# Side-chain swaps in a nanobody against a YCII-related protein

The target is a YCII-related domain-containing protein from Chloroflexota.

Target sequence: MFVMIYTQGPAWQTVKTVAELPFYREHSKYMRQVFETGQLLMGGPFLDNQGAIAILDVEDEAQARKIVAHDPFVQARVVEPHLHPWHAYFNQYQARTTPSGS

Starting nanobody, numbered sequentially: EVQLVESGGGLVQPGGSLTLSCAASGFTFSDYNMAWYRQAPGKKRELVAFINSDGATDYMDSVKGRFTISRDNAKNSVYLQMNSLRAEDTAVYYCAAGHVDEIEQSWGQGTLVTVSS

Predicted complex (target, then binder):
């Protein structure tokens, strides 16, 4: 798996919320599409308006980099992407969200 | 190898106009998003104008209606038409390019625009 940390990029207008940034609608639609394919496990903005995180379920770094490169926020330099291969060594999320009684 | 060369900077009076050009080489220009940034002394580099590979544009609020970004894929060039220039537009202007499939971007050396009476 890969973790992507988005930080504010050169095009980020610091007086605006994330929803007011250029290409927000396109970015939101893109991330929903990635989520619906199962390649985005979880993600969202930091509540302090300093960036966002995304957890990508892909094994190939080339695929992870392509997912990130196609993000409209990355393309327009609204955010700076920081991609890292990652292992979820401590992980209670599946235990809480896996419908074991379903 | 991506190479970007800006030109058209200079000294201009308030209310005047300038056209900046950026000639690109070493890549397939139509697969790239292009942008103009600027940096005034002691300030952060900021996006001025953006144009994606499909021609969609965006501008920082303070230049909307005064500046126009355009691209000519046949000439591998991007332009910034700057009208109604103000002293606050004084900065070094940088051309930037990013391939649609890649995270990394390339930058030009910059061209100085000075708006002074």
């Amino acid at each position: 798996m890969f973790v992507m940390i988005y930080t504010q990029g050169p095009a980020w207008q610091t007086v605006k919320t994330v929803a007011e940034l250029p290409f927000y609608r396109e970015h939101s639609k893109y991330m929903r599409q990635v989520f619906e394919t199962g390649q985005l496990l979880m993600g969202g903005p930091f509540l302090d308006n300093q960036g966002a995180i995304a957890i990508l379920d892909v094994e190939d770094e080339a695929q992870a980099r392509k997912i990130v490169a196609h993000d409209p926020f990355v393309q327009a330099r609204v955010v700076e992407p920081h991609l890292h291969p990652w292992h979820a060594y401590f992980n209670q999320y599946q235990a809480r969200t896996t419908p074991s009684g379903s | 190898e991506v190479q970007l060369v800006e030109s058209g900077g200079g000294l201009v009076q308030p209310g005047g106009s300038l056209t900046l050009s950026c000639a690109a080489s070493g890549f397939t220009f139509s697969d790239y998003n292009m942008a103009w940034y600027r940096q005034a002394p002691g300030k952060k580099r900021e996006l001025v104008a953006f144009i994606n590979s499909d021609g969609a544009t965006d501008y920082m609020d303070s230049v909307k209606g005064r500046f126009t970004i355009s691209r000519d894929n046949a000439k591998n060039s991007v332009y910034l038409q700057m009208n109604s220039l103000r002293a606050e537009d004084t900065a070094v202007y940088y051309c930037a390019a990013g391939h649609v499939d890649e995270i990394e971007q390339s930058w030009g050396q910059g061209t100085l625009v000075t708006v002074s009476s």

All structures and outcomes here are computed predictions, with no confirmation by experiment.

## Lysine in place of Ala56

The starting nanobody is the first template, and its Ala56, in CDR2, makes no consistent contact with the target. The predicted outcome of a swap to lysine is improved engagement. Lys56 rests against target Phe23 and forms a salt bridge with target Glu26, which probably outweighs a lost hydrogen bond between binder Gln105 and target Arg77. This variant becomes the template.

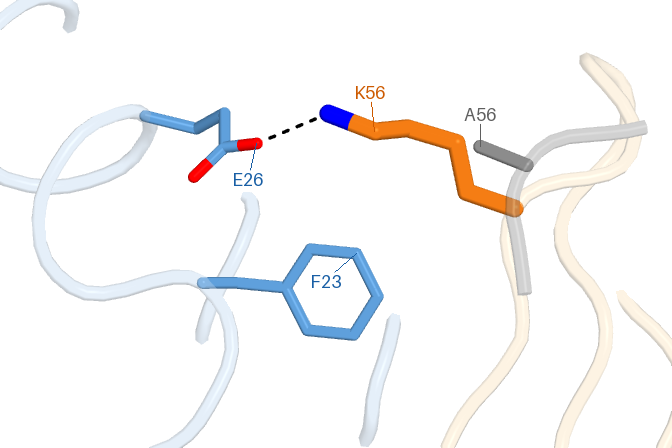
Lysine (orange) in place of Ala56 (gray), with target Phe23 and Glu26 (blue). Only one of the repeated predictions is pictured each time, with dashes for its possible hydrogen bonds; only those that persist from model to model count as bonds in the text.

## Arginine in place of Asn52

Binder Asn52, also in CDR2, only grazes target Phe23. Carrying arginine here, the binder is expected to attach less firmly. Arg52 packs against Phe23 and pairs with target Glu26, but a backbone hydrogen bond between binder Val100 and target Gln75 disappears, perhaps offsetting those gains in this setting. The template is unchanged.

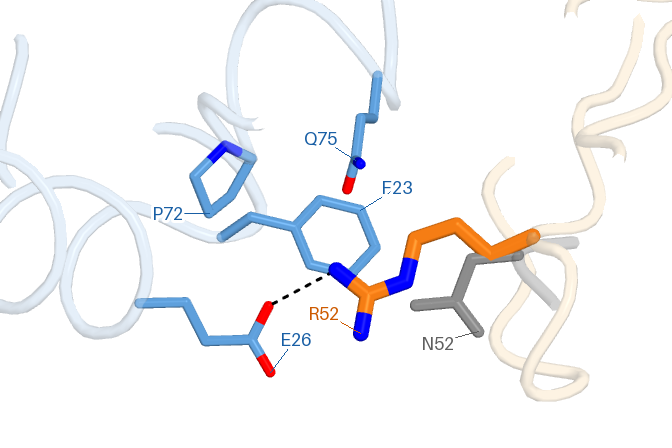
Arginine in place of Asn52, with target Phe23, Glu26, Pro72 and Gln75.

## Glycine in place of Lys56

Binder Lys56 engages target Phe23 and Glu26. The binder bearing glycine is predicted to underperform the template by a wide margin. No reliable pose emerges, plausibly because glycine removes the contacting side chain and also loosens the loop. Lys56 stays.

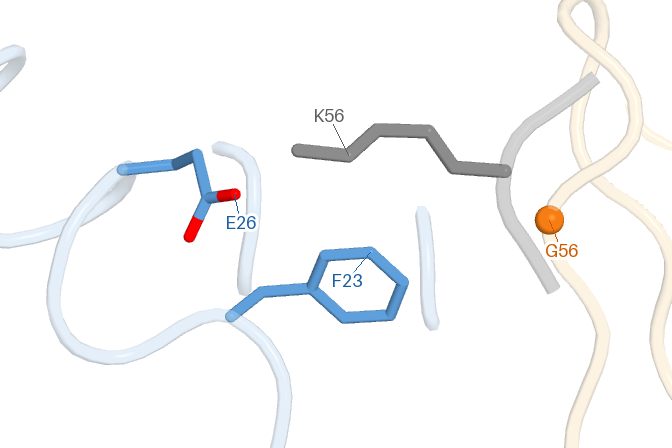
Glycine in place of Lys56, with target Phe23 and Glu26.

## Tyrosine in place of Gln105

Gln105, in the binder's CDR3, lies against target Arg77. The computed outcome of tyrosine here is a large loss of engagement. The binder cannot be placed with confidence, so crowding by the rigid ring is only a possible explanation. Gln105 is kept.

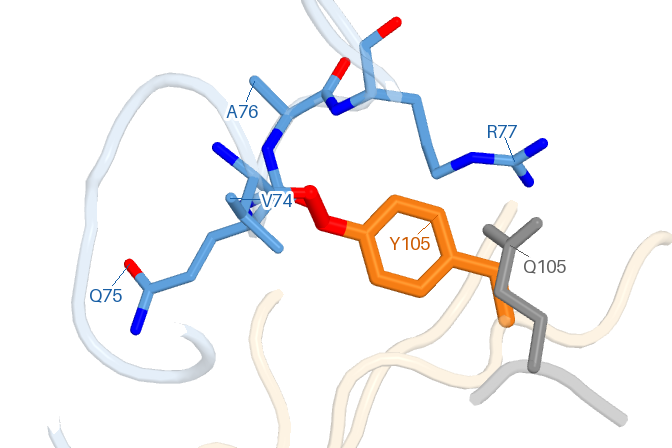
Tyrosine in place of Gln105, with target Val74, Gln75, Ala76 and Arg77.

## Methionine in place of Ile103

Ile103 of CDR3 nestles among target Arg65, Val68, Ala69 and Pro81 and makes a backbone hydrogen bond to target Arg77. Carrying methionine, the binder is predicted to hold less firmly. Met103 keeps these contacts and reaches target Leu83, but binder Leu47, Asp58 and Val100 lose interactions with target Pro10, Pro22 and Gln75, respectively. The longer chain may shift the whole binder. Ile103 remains.

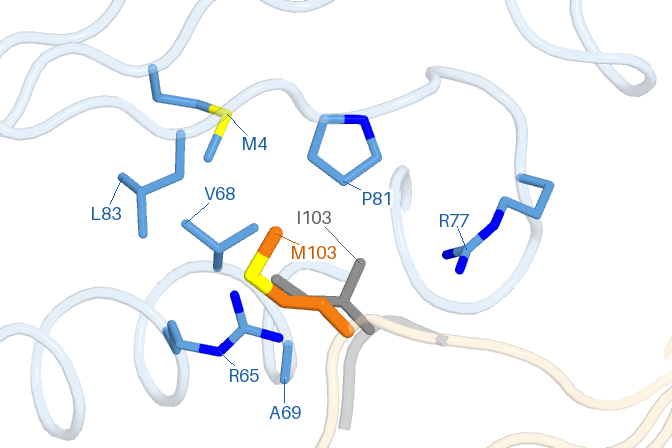
Methionine in place of Ile103, with target residues including Arg65, Val68, Ala69, Pro81 and Leu83.

## Lysine in place of Glu102

Glu102 of CDR3 merely brushes target Ala69. The binder bearing lysine falls short of the template in the prediction. Lys102 makes the same faint contact, and binder Gln105 regains its hydrogen bond to target Arg77, so the contacts do not explain the decline. The swap is dropped.

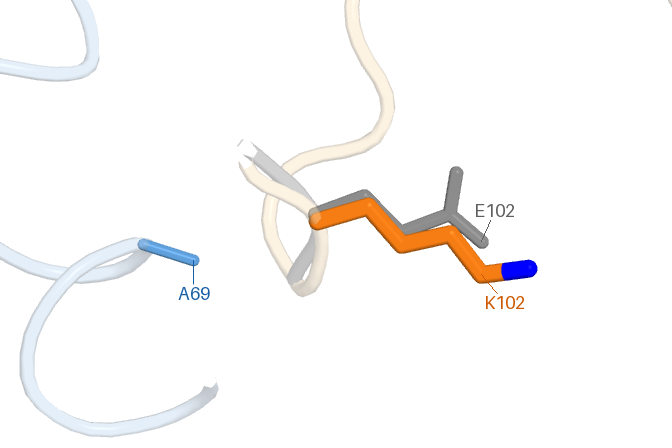
Lysine in place of Glu102, with target Ala69.

## Aspartate in place of Gln105

Binder Gln105 offers target Arg77 a neutral side chain to lean on. With aspartate, the predicted outcome for engagement is a large loss. Asp105 still touches Arg77 and adds a salt bridge, but binder Ile103 loses its backbone hydrogen bond to that arginine. The new charge may draw Arg77 away from a more useful arrangement. The template keeps glutamine.

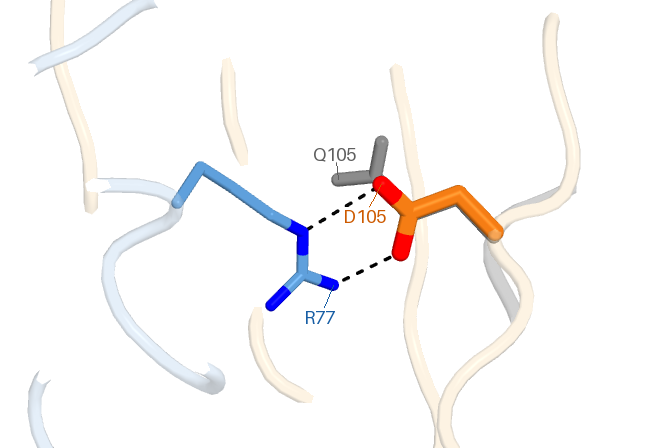
Aspartate in place of Gln105, with target Arg77.

## Arginine in place of Glu104

Glu104 of CDR3 forms a salt bridge with target Arg65. Carrying arginine, the binder is expected to attach far less firmly. There is no trustworthy pose to inspect, but reversing the charge probably turns attraction into repulsion. Glu104 stays.

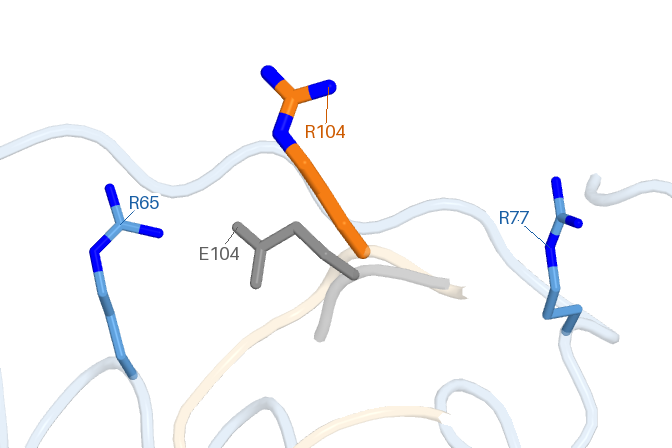
Arginine in place of Glu104, with target Arg65 and Arg77.

## Tyrosine in place of Glu104

This trial exchanges the same binder glutamate, the partner of target Arg65, for an uncharged aromatic residue. The binder bearing tyrosine is computed to perform far below the template. Its placement is again uncertain, which suggests that avoiding repulsion is not enough and the salt bridge itself matters. The swap is set aside.

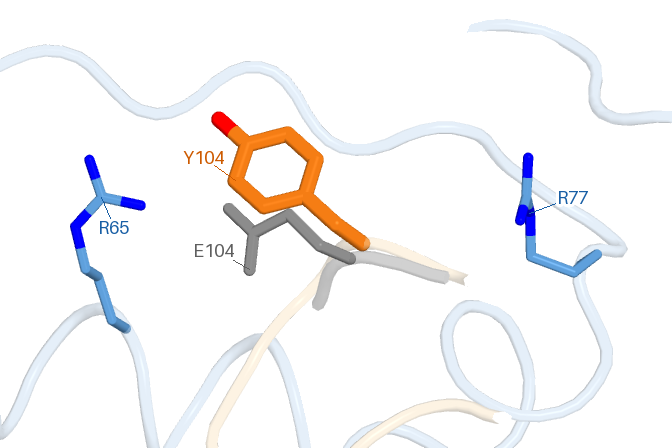
Tyrosine in place of Glu104, with target Arg65 and Arg77.

## Isoleucine in place of Phe50

Phe50 of CDR2 touches target Phe23, Gln75 and Ala76. The modelled outcome of isoleucine here is weaker engagement. Ile50 reaches only Ala76, while binder Asp58 leaves target Pro22 and binder Val100 loses its hydrogen bond to Gln75. Binder Asp101 now meets target Lys66, and binder Glu102 pairs with target Arg65, but these gains apparently cannot replace the broad ring. Phe50 is retained.

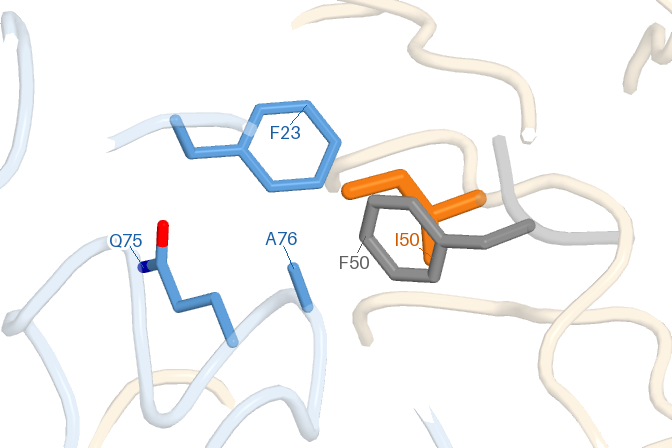
Isoleucine in place of Phe50, with target Phe23, Gln75 and Ala76.

## Tyrosine in place of Phe50

Tyrosine adds a hydroxyl to the binder ring that meets target Phe23, Gln75 and Ala76. Carrying it, the binder is predicted to attach less firmly. The contacts are unchanged and give no reason, though partly burying a polar group may be costly. Phenylalanine stays.

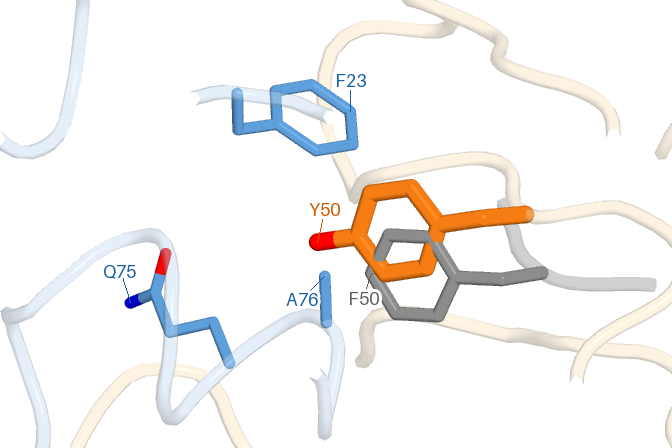
Tyrosine in place of Phe50, with target Phe23, Gln75 and Ala76.

## Leucine in place of Asp58

Asp58 of CDR2 sits against target Pro22. The binder bearing leucine is predicted to outperform the template. Leu58 covers both Pro22 and target Phe23, and binder framework residue Met60 settles onto target Ala11. A hydrocarbon side chain probably suits those nonpolar rings better than a carboxylate, which prefers water. This variant becomes the template.

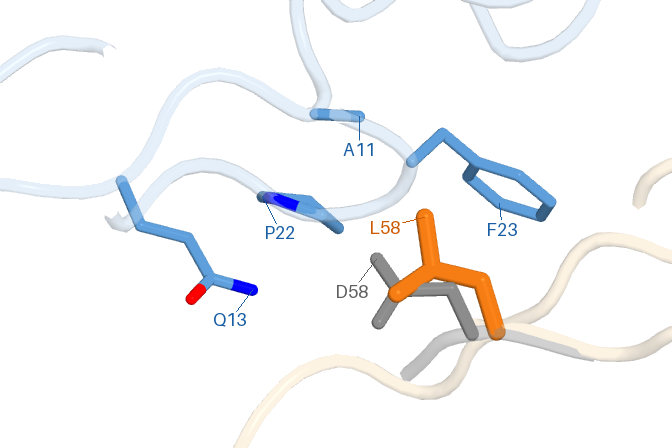
Leucine in place of Asp58, with target Ala11, Gln13, Pro22 and Phe23.

## Aspartate in place of Glu104

Binder Glu104 still pairs with target Arg65. The predicted outcome of aspartate, with the same charge on a shorter chain, is a loss of engagement. Asp104 only skims target Arg65 and Arg77, so the salt bridge seems to need glutamate's reach. Glu104 is kept.

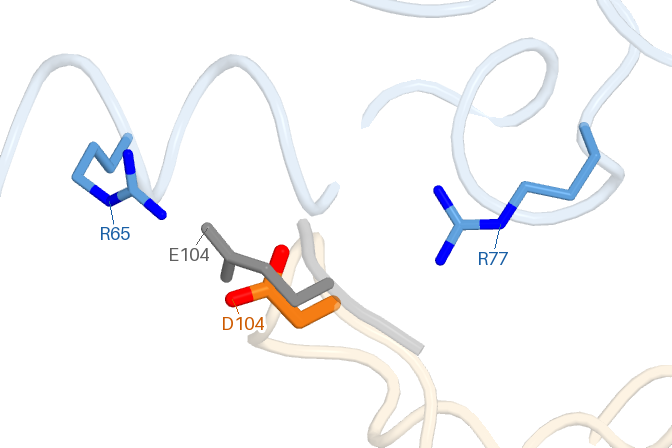
Aspartate in place of Glu104, with target Arg65 and Arg77.

## Isoleucine in place of Thr57

Thr57 of CDR2 has only marginal contact with target Phe23. Carrying isoleucine, the binder is expected to attach about as firmly as before. Ile57 is equally peripheral, so its extra nonpolar surface probably finds little to cover. The template keeps threonine.

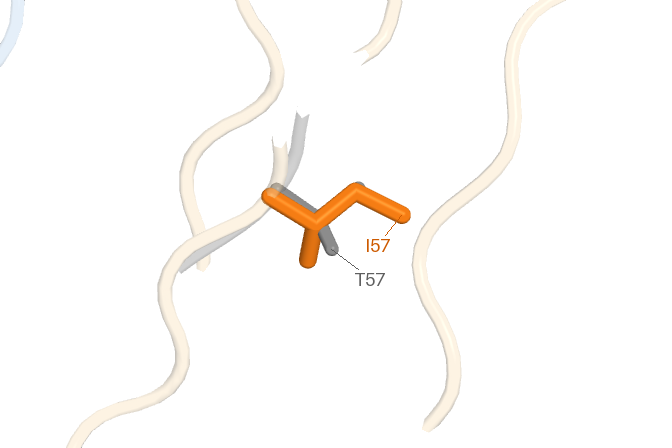
Isoleucine in place of Thr57, with no target residue near enough to draw.

## Histidine in place of Glu102

Binder Glu102 lies at the fringe of the interface, just reaching target Ala69. The binder bearing histidine is predicted to perform much like the template. His102 touches Ala69 just as lightly, consistent with a side chain that contributes little directly. Glu102 remains.

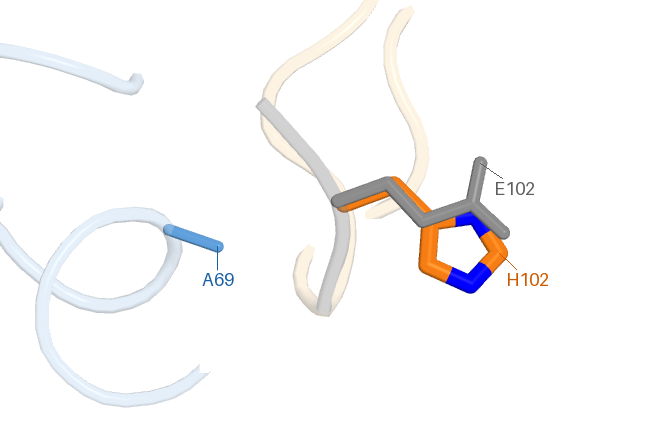
Histidine in place of Glu102, with target Ala69.

## Arginine in place of Asn52, alongside Leu58

In the current template, binder Asn52 has no stable contact with the target. The computed outcome of arginine here is improved engagement. Arg52 again lies against target Phe23 and forms a salt bridge with target Glu26. Only Leu58 distinguishes this template from the one in which the same swap fared worse, so leucine may position CDR2 to accommodate the arginine. The swap is carried forward.

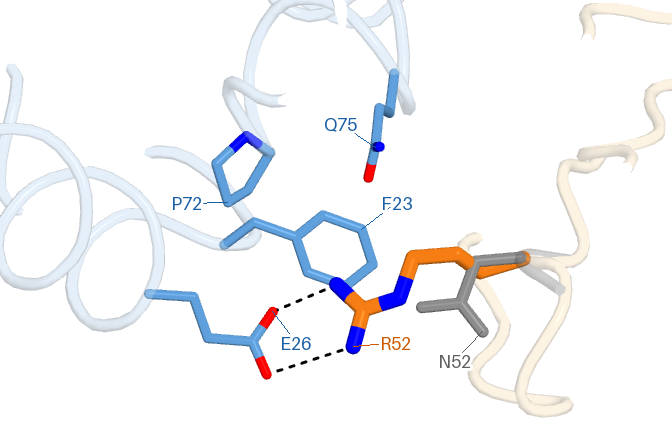
Arginine in place of Asn52, with target Phe23, Glu26, Pro72 and Gln75.

## Arg52, Lys56 and Leu58 together

The best design of the series has arginine in place of Asn52, lysine in place of Ala56 and leucine in place of Asp58. It is predicted to engage the target far better than the starting nanobody, with moderate confidence in the modelled interface.

Final sequence: EVQLVESGGGLVQPGGSLTLSCAASGFTFSDYNMAWYRQAPGKKRELVAFIRSDGKTLYMDSVKGRFTISRDNAKNSVYLQMNSLRAEDTAVYYCAAGHVDEIEQSWGQGTLVTVSS

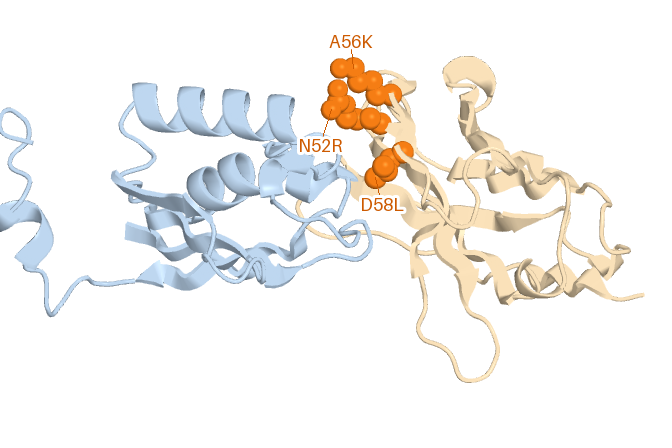
The final complex, with the target pale blue, the binder pale orange, and binder Arg52, Lys56 and Leu58 as orange spheres.

The predictions favor a CDR2 that surrounds target Phe23, with phenylalanine at binder position 50, nonpolar leucine at 58, and long, positive side chains at 52 and 56. In this combination, Arg52 supplies the salt bridge to target Glu26 and Lys56 contributes packing.

In CDR3, they favor branched isoleucine at 103 against the target helix bearing Val68 and Ala69, glutamate at 104 to reach target Arg65, and neutral glutamine at 105 beside target Arg77. Binder Asp101 hydrogen-bonds to target His70, and framework Tyr37, Leu47 and Met60 cover target Pro10 and Ala11, though no trial varies these positions.

The predictions disfavor glycine at binder position 56, isoleucine or tyrosine at 50, lysine at 102, methionine at 103, tyrosine or aspartate at 105, and giving up either negative charge or reach at 104. They also suggest judging each added contact by what it disturbs elsewhere and by the neighbors that accompany it.